Student: What are the two sequences?

Tutor: The target is emfourin, a protealysin inhibitor from Aureibaculum: MFYNIHISGGFANIQREYEGKLDIDIQQKENLKKVLNNPNLVNENKNLTDAFVYDVKLNIDGKIYGATFNESTIPQEIVNLVDEIEKSTT

The starting binder is a nanobody: QVQLQESGGGLVQAGGSLRLSCAASGRTSRIFATGWFRQAPGKEREFVAAVARLGGATYNADSVKGRFTISRDNAKNTVSLQMNSLKPEDTAVYYCAASSISTYRESYYDYWGQGTQVTVSS

Co-folded model of the target and the binder:
């Protein structure tokens, strides 16, 4: 799987980009496709000025999936993916 | 529910150093910031420093900038505050706190430790 994840904002007003390739199993691929195609429709406060914004683009088996989240809307599957990426790149 | 356990407080001479640690346990999956607040006698609690869940994103209050360094150990699920060049005005109870938002605003921190005393003698 290829990923491009851009993280911006927060208390440090940072810009950070993760780009690369990660091998993931079939179950994780299906979970990521699901959360990127069917964003959470729960009514969340969108005016979180201090929160990080996550722009996520994944190429899974030749198809592009993408969504934008903040810390109140980001799915756990994406949080786990970012954690895994940080372990592999640091 | 999230539990926070501080350690590393104590008595130190001015110009000295201390390292505080905060261990987090429980349901930490939605914790996006962990940080330190302090309260000196007769004063309101104030923000000291915080680290975002994503490595490398930190924020320090102006009063401790350049002297204190916050860091996160993802493997141990701990956050540490290295306090160098300590001054008597750094004397306070230091609280570890956690938030679901990467912020320095105290009102967004829902989880708090019991506090650890830091005393800096002249």
């Amino acid at each position: 799987m290829f990923y491009n994840i851009h993280i911006s904002g927060g208390f440090a007003n940072i810009q950070r980009e993760y780009e690369g390739k990660l091998d993931i199993d079939i179950q994780q691929k299906e979970n990521l496709k699901k959360v990127l195609n069917n964003p959470n429709l729960v009514n969340e406060n969108k005016n979180l000025t201090d929160a990080f914004v996550y722009d996520v683009k994944l190429n899974i088996d030749g198809k592009i999936y993408g969504a934008t989240f903040n810390e109140s809307t980001i799915p756990q599957e994406i949080v786990n993916l970012v954690d895994e990426i940080e372990k592999s790149t640091t | 529910q999230v539990q926070l356990q501080e350690s590393g407080g104590g008595l130190v001479q001015a110009g000295g150093s201390l390292r505080l640690s905060c261990a987090a346990s429980g349901r930490t999956s939605r914790i996006f910031a962990t940080g330190w607040f302090r309260q000196a006698p007769g004063k309101e609690r104030e923000f000291v420093a915080a680290v975002a869940r994503l490595g490398g994103a930190t924020y320090n209050a102006d009063s401790v900038k350049g002297r204190f360094t916050i860091s996160r150990d993802n493997a141990k699920n701990t956050v540490s505050l290295q306090m160098n060049s300590l001054k008597p005005e750094d004397t306070a109870v230091y609280y570890c706190a956690a938030s679901s938002i990467s912020t320095y605003r105290e009102s967004y921190y829902d989880y708090w430790g019991q506090g650890t005393q830091v005393t800096v003698s002249s």

Student: Where do they meet?

Tutor: The target site combines a hydrophobic patch around Phe11, Phe52 and Tyr54, a polar loop from Lys46 to Asp50, and the stretch from Glu71 into a helix carrying Val79, Asp83 and Glu86. Nanobody numbering is sequential. All structures and binding effects here are computed, not measured, and may be mistaken. Each round modifies the template, meaning the best design so far.

Student: What does Y108E do? The binder's Tyr108, in CDR3, has no steady target contact.

Tutor: Predicted binding is essentially unchanged, so the template stays. Glu108 hydrogen-bonds to target Asn47, while binder Thr103 loses its bond to target Asp50, perhaps an even trade.

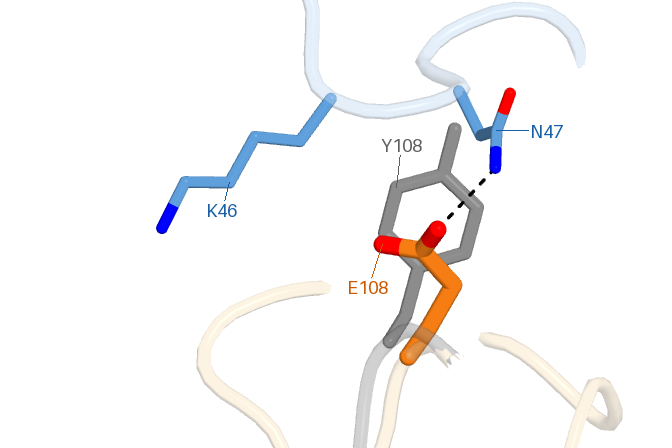
Y108E near target Lys46 and Asn47, with the old side chain gray, the new one orange and target residues blue. Only one of the repeated predictions is pictured each time, with dashes for its possible hydrogen bonds; only those that persist from model to model count as bonds in the text.

Student: And G55E in CDR2? Gly55 hydrogen-bonds through its backbone to target Arg16 and Glu86.

Tutor: Predicted binding is much stronger, and Glu55 enters the template. The same backbone bonds remain, so contacts don't explain the gain. Replacing glycine might steady the loop, or the charge might suit nearby Arg16.

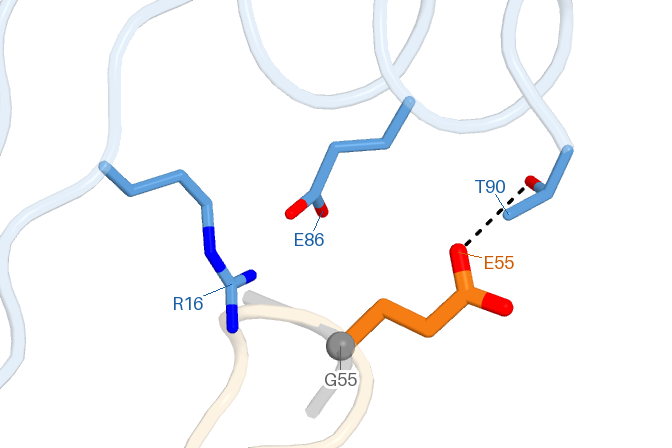
G55E beside target Arg16, Glu86 and Thr90.

Student: How about F32W+A57I? In CDR1, Phe32 rests against target Glu71, Ile74 and Val79; in CDR2, Ala57 grazes target Phe11, Ile14, Arg16 and Phe52.

Tutor: The calculation strongly disfavors the pair. Trp32 adds target Tyr54 and Ile57 presses against alanine's former neighbors, but binder Arg53 leaves target Val79. Either larger side chain could be crowding the interface.

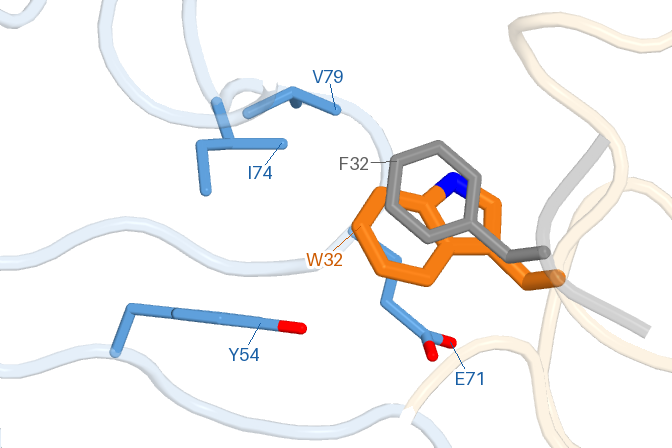
F32W among target Tyr54, Glu71, Ile74 and Val79.

Student: What about A57S+S102R? Ala57 has those light contacts, while Ser102 in CDR3 lies against target Phe11 and Phe52 and hydrogen-bonds to Glu71 by backbone and side chain.

Tutor: The predicted effect is strongly negative, and no reliable binding arrangement emerges. Arginine may not fit serine's niche, though Ser57 could contribute.

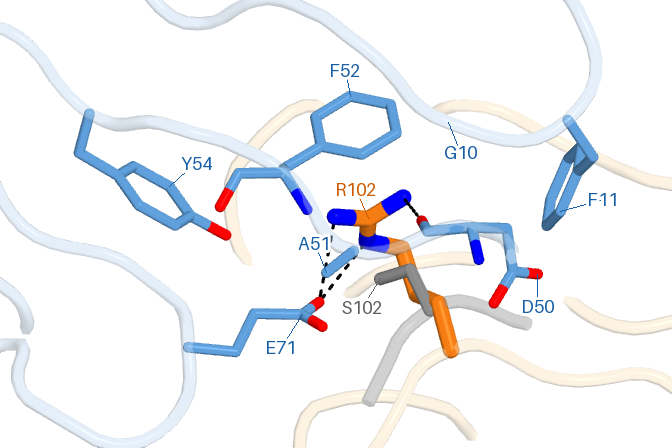
S102R near target Phe11, Phe52 and Glu71.

Student: Take Y104L+Y108E, both in CDR3. Tyr104 brushes target Phe11, and Tyr108 now leans on target Leu48.

Tutor: Predicted binding is stronger, and both substitutions are kept. Leu104 settles against Phe11, Glu108 only skims target Asn47, and binder Thr103 loses its bond to target Asp50. Leucine may fit Phe11 better; Y108E alone was neutral, but on an earlier template, so credit is uncertain.

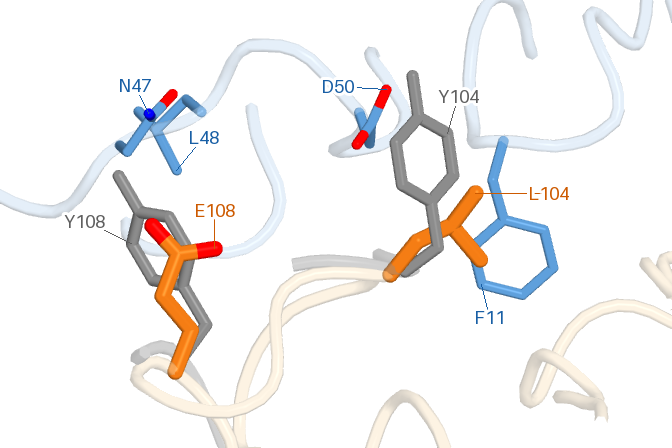
Y104L+Y108E with target Phe11, Asn47, Leu48 and Asp50.

Student: What happens with Y59H+L104A? CDR2's Tyr59 and Leu104 both contact target Phe11.

Tutor: The calculation shows no real preference, and the template stands. His59 keeps that contact and hydrogen-bonds to Phe11's backbone, Ala104 makes only glancing contacts, and binder Leu54 gains target Tyr54. Gains may offset losses, or leucine's packing may matter little.

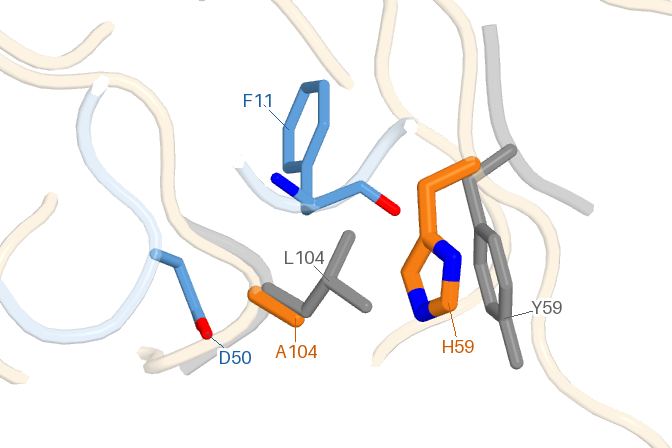
Y59H+L104A near target Phe11 and Asp50.

Student: And S29L+E108N? Ser29 in CDR1 has a backbone hydrogen bond to target Gln76, and Glu108 skims target Asn47.

Tutor: Predicted binding is far weaker. The nanobody docks differently, with Leu29 lacking steady contact and Asn108 bonding to target Asp55 and Thr68. Either substitution might have unsettled the original arrangement.

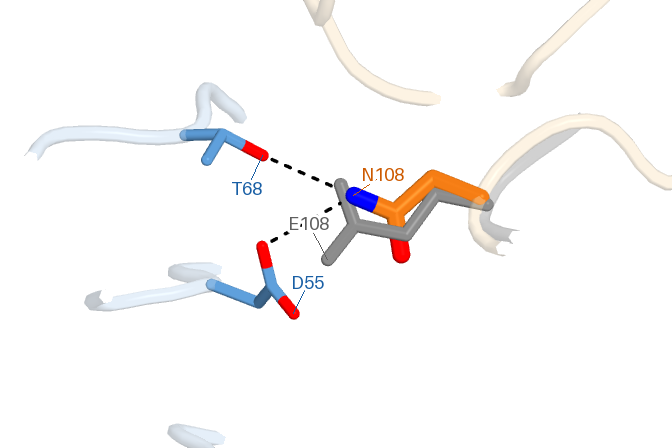
E108N by target Asp55 and Thr68, with the old binder laid onto the new pose.

Student: What of F32R, at the ring touching target Glu71, Ile74 and Val79?

Tutor: It is heavily disfavored by the calculation. Arg32 loses Ile74, and binder Arg30 loses its bonds to the target backbone, although binder Arg105 gains one to target Thr49. A flexible, charged chain probably fills this largely nonpolar spot poorly.

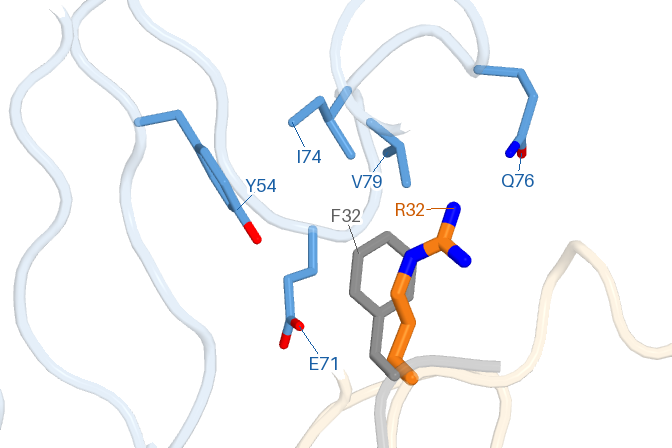
F32R among target Tyr54, Glu71, Ile74, Gln76 and Val79.

Student: Then R105S? Arg105 in CDR3 hydrogen-bonds to target Asn47 and forms a salt bridge with Asp50.

Tutor: The predicted effect is about neutral, so Arg105 stays. Ser105 has no steady contact, but binder Ser102 gains a backbone bond to target Ala51. That may compensate, or the salt bridge may be worth little, as is common near water.

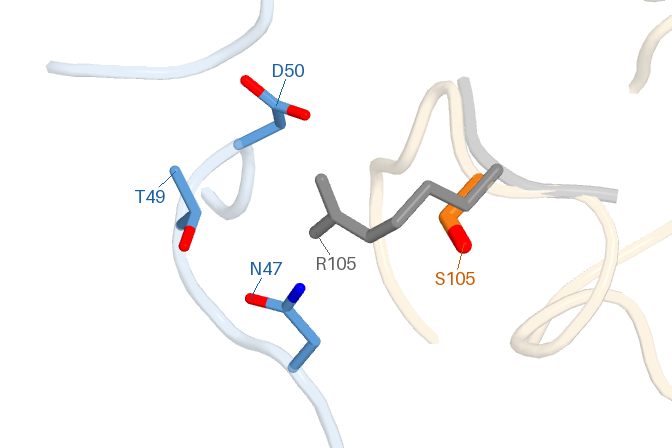
R105S near target Asn47, Thr49 and Asp50.

Student: How does S100D fare? Ser100 in CDR3 hydrogen-bonds to target Lys46.

Tutor: The calculation favors it, and Asp100 joins the template. The hydrogen bond becomes a salt bridge, and binder Leu54 picks up target Tyr54. Matching the lysine's positive charge is the likely benefit.

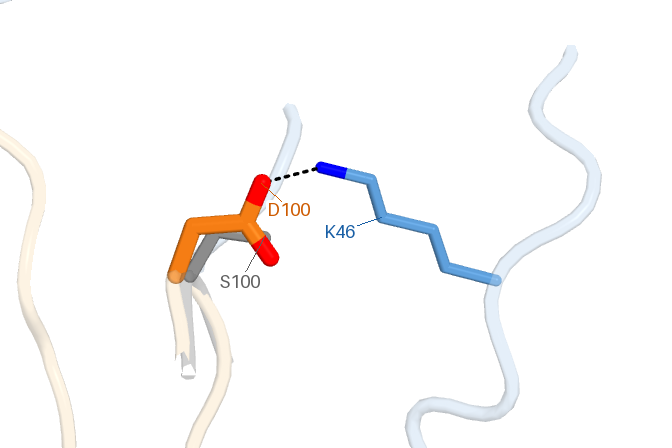
S100D facing target Lys46.

Student: What about L54Y? Leu54 in CDR2 nestles against target Ile7, Phe52 and Tyr54.

Tutor: Predicted binding is much weaker. The new tyrosine adds target Ile14, Val82 and Glu86 and hydrogen-bonds to the target's Tyr54. However, binder Ser29 loses target Gln76, and binder Phe32 loses target Ile74 and Val79. The ring seems to pry CDR1 away.

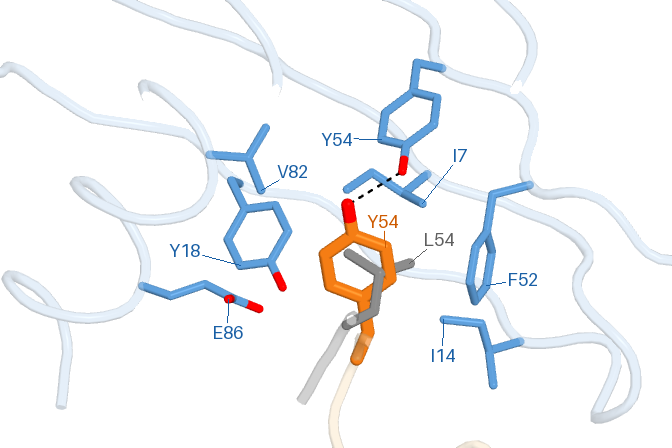
L54Y among target Ile7, Ile14, Phe52, Tyr54, Val82 and Glu86.

Student: And F32V, again where the ring meets target Glu71, Ile74 and Val79?

Tutor: The predicted effect is sharply negative, with no dependable placement of the binder. Valine is hydrophobic but presumably too short to span those residues.

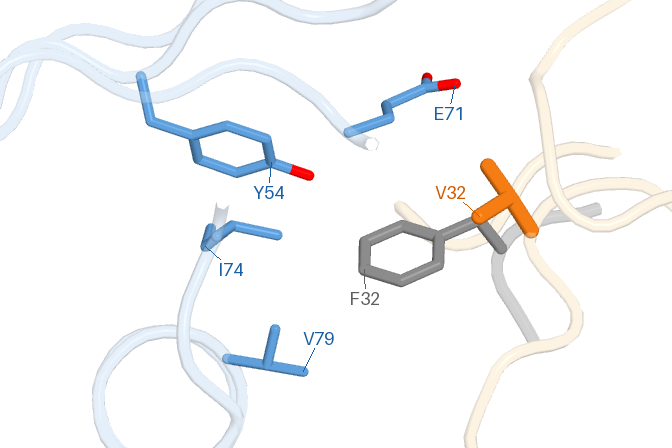
F32V with target Tyr54, Glu71, Ile74 and Val79.

Student: Consider R30F+E108T. Arg30 in CDR1 hydrogen-bonds to the backbone of target Glu71 and Ile74; Glu108 only brushes target Asn47.

Tutor: This pair is strongly disfavored by the calculation. Neither new residue holds a contact. Binder Ile101 gains target Leu48, but binder Ser29 and Arg105 lose their polar links. Phenylalanine cannot donate arginine's hydrogen bonds, a plausible cause, though Thr108 may share responsibility.

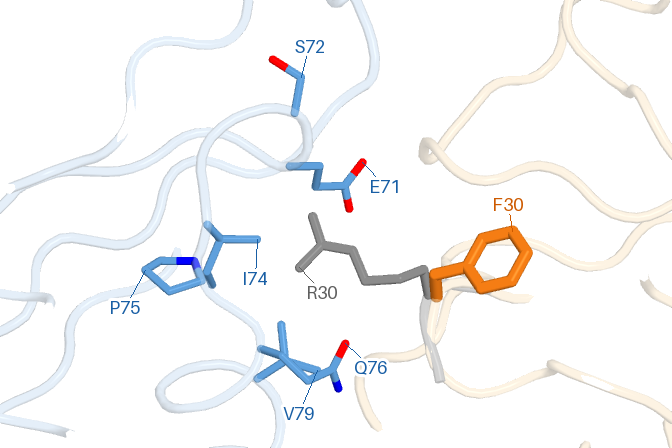
R30F beside target Glu71, Ile74, Gln76 and Val79.

Student: What does R30K do at those same backbone bonds?

Tutor: Predicted binding is weaker. Lys30 finds no steady partner, and binder Leu54 trades target Tyr54 for Arg16. Charge alone seems insufficient; arginine's broad guanidinium group can bridge backbone carbonyls more readily.

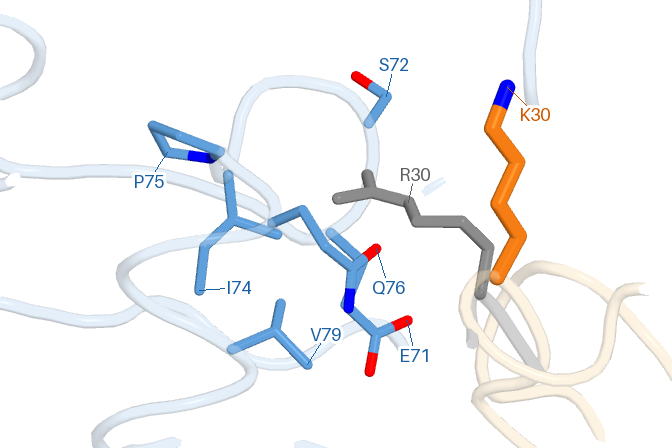
R30K beside target Glu71, Ser72, Ile74 and Pro75.

Student: And I101Y? Ile101 in CDR3 lies against target Lys46.

Tutor: The predicted effect is negative. Tyr101 also reaches target Leu48, but binder Asp100 loses its salt bridge, Phe32 loses target Ile74, and Leu54 loses target Tyr54. The added bulk may shift the binder.

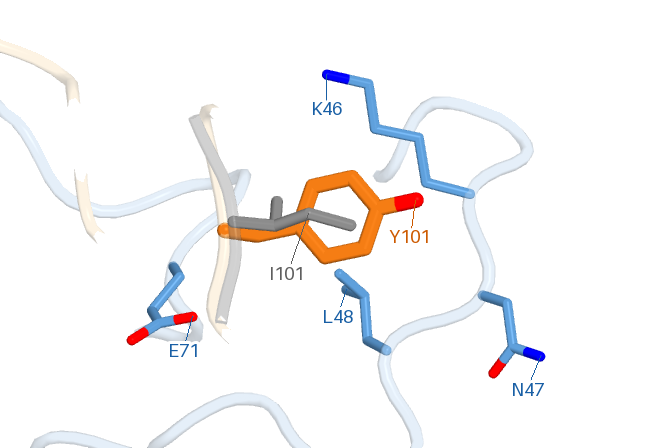
I101Y near target Lys46, Asn47, Leu48 and Glu71.

Student: How about L104Y+R105Y? Leu104 touches target Phe11, while Arg105 engages target Asn47 and Asp50.

Tutor: Predicted binding becomes far weaker. Tyr104 contacts Asp50 instead of Phe11, Tyr105 only rests on Asn47, and binder Glu108 gains a bond to Asn47's backbone. Since R105S was tolerated, added bulk or lost Phe11 packing seems a likelier cause than the missing salt bridge.

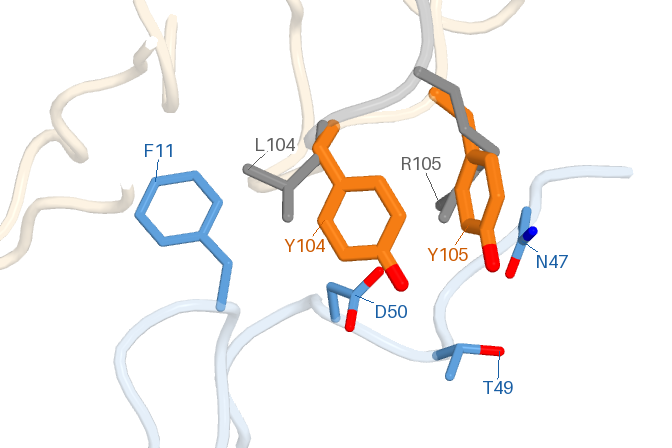
L104Y+R105Y with target Phe11, Asn47, Thr49 and Asp50.

Student: What comes of S102P+L104I? Both original residues touch target Phe11, and Ser102 also meets target Phe52 and bonds to Glu71.

Tutor: The calculation strongly disfavors it and yields no trustworthy complex. Proline lacks serine's hydroxyl and backbone NH, so it probably breaks the Glu71 bonds, though Ile104's role can't be separated.

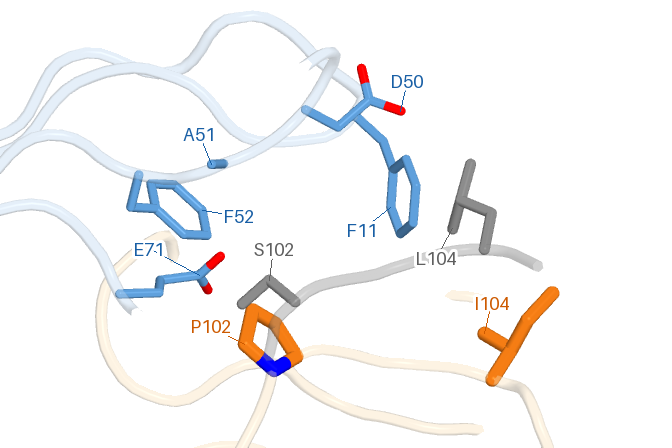
S102P+L104I near target Phe11, Asp50, Ala51, Phe52 and Glu71.

Student: And E55A? Glu55's backbone bonds to target Arg16 and Glu86.

Tutor: The predicted effect is negative, although Ala55 keeps both bonds. With glycine and alanine both trailing glutamate, its side chain appears to matter, perhaps through attraction to Arg16, but no steady contact shows this.

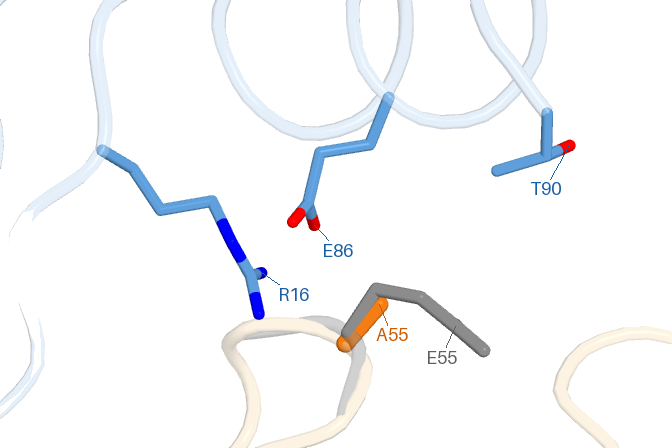
E55A beside target Arg16, Glu86 and Thr90.

Student: What about L54F, where leucine meets target Ile7, Phe52 and Tyr54?

Tutor: Predicted binding is much weaker. Phe54 adds target Ile14 and Glu86, while binder Ser29 and Phe32 lose the same contacts as with L54Y. That points to the ring's bulk rather than tyrosine's hydroxyl.

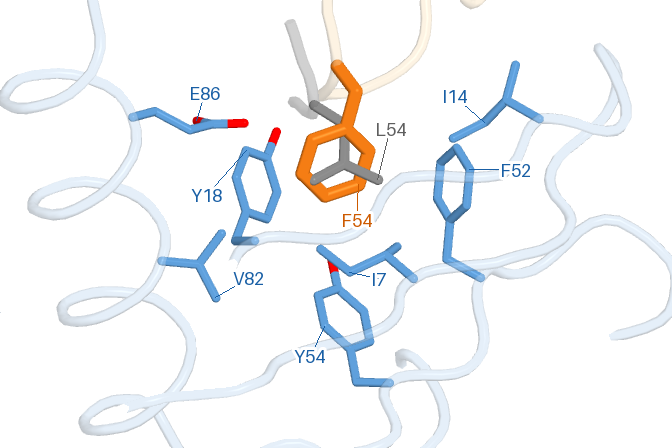
L54F among target Ile7, Ile14, Phe52, Tyr54 and Glu86.

Student: Which design is best overall?

Tutor: The one carrying G55E+S100D+Y104L+Y108E, with a confidently modelled interface and much stronger predicted binding than the start: QVQLQESGGGLVQAGGSLRLSCAASGRTSRIFATGWFRQAPGKEREFVAAVARLEGATYNADSVKGRFTISRDNAKNTVSLQMNSLKPEDTAVYYCAASDISTLRESEYDYWGQGTQVTVSS

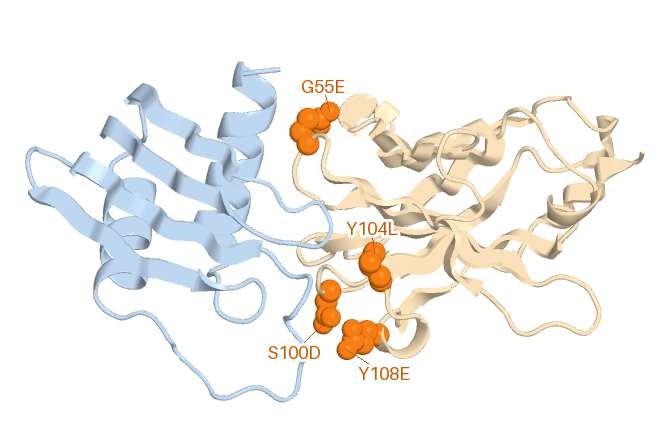
The final complex, target pale blue and binder pale orange, with side chains that differ from the start as orange spheres.

Student: So what does this target want from a binder?

Tutor: The predictions favor closely fitted hydrophobic side chains: Phe32 against target Ile74 and Val79, and Leu54 against target Ile7, Phe52 and Tyr54. They favor Arg30 for the target backbone at Glu71 and Ile74, Asp100 opposite target Lys46, and Glu55 near target Arg16. Small, hydrogen-bonding Ser102 at target Glu71 and Leu104 beside target Phe11 also look suitable, though that evidence comes from paired substitutions. Binder Arg105 can become serine at little predicted cost.

They argue against aromatic rings at binder positions 54 and 101, a short or charged residue at 32, and lysine at 30. Extra contacts at one position tend to be disfavored when they cost the binder its hold elsewhere, especially through CDR1.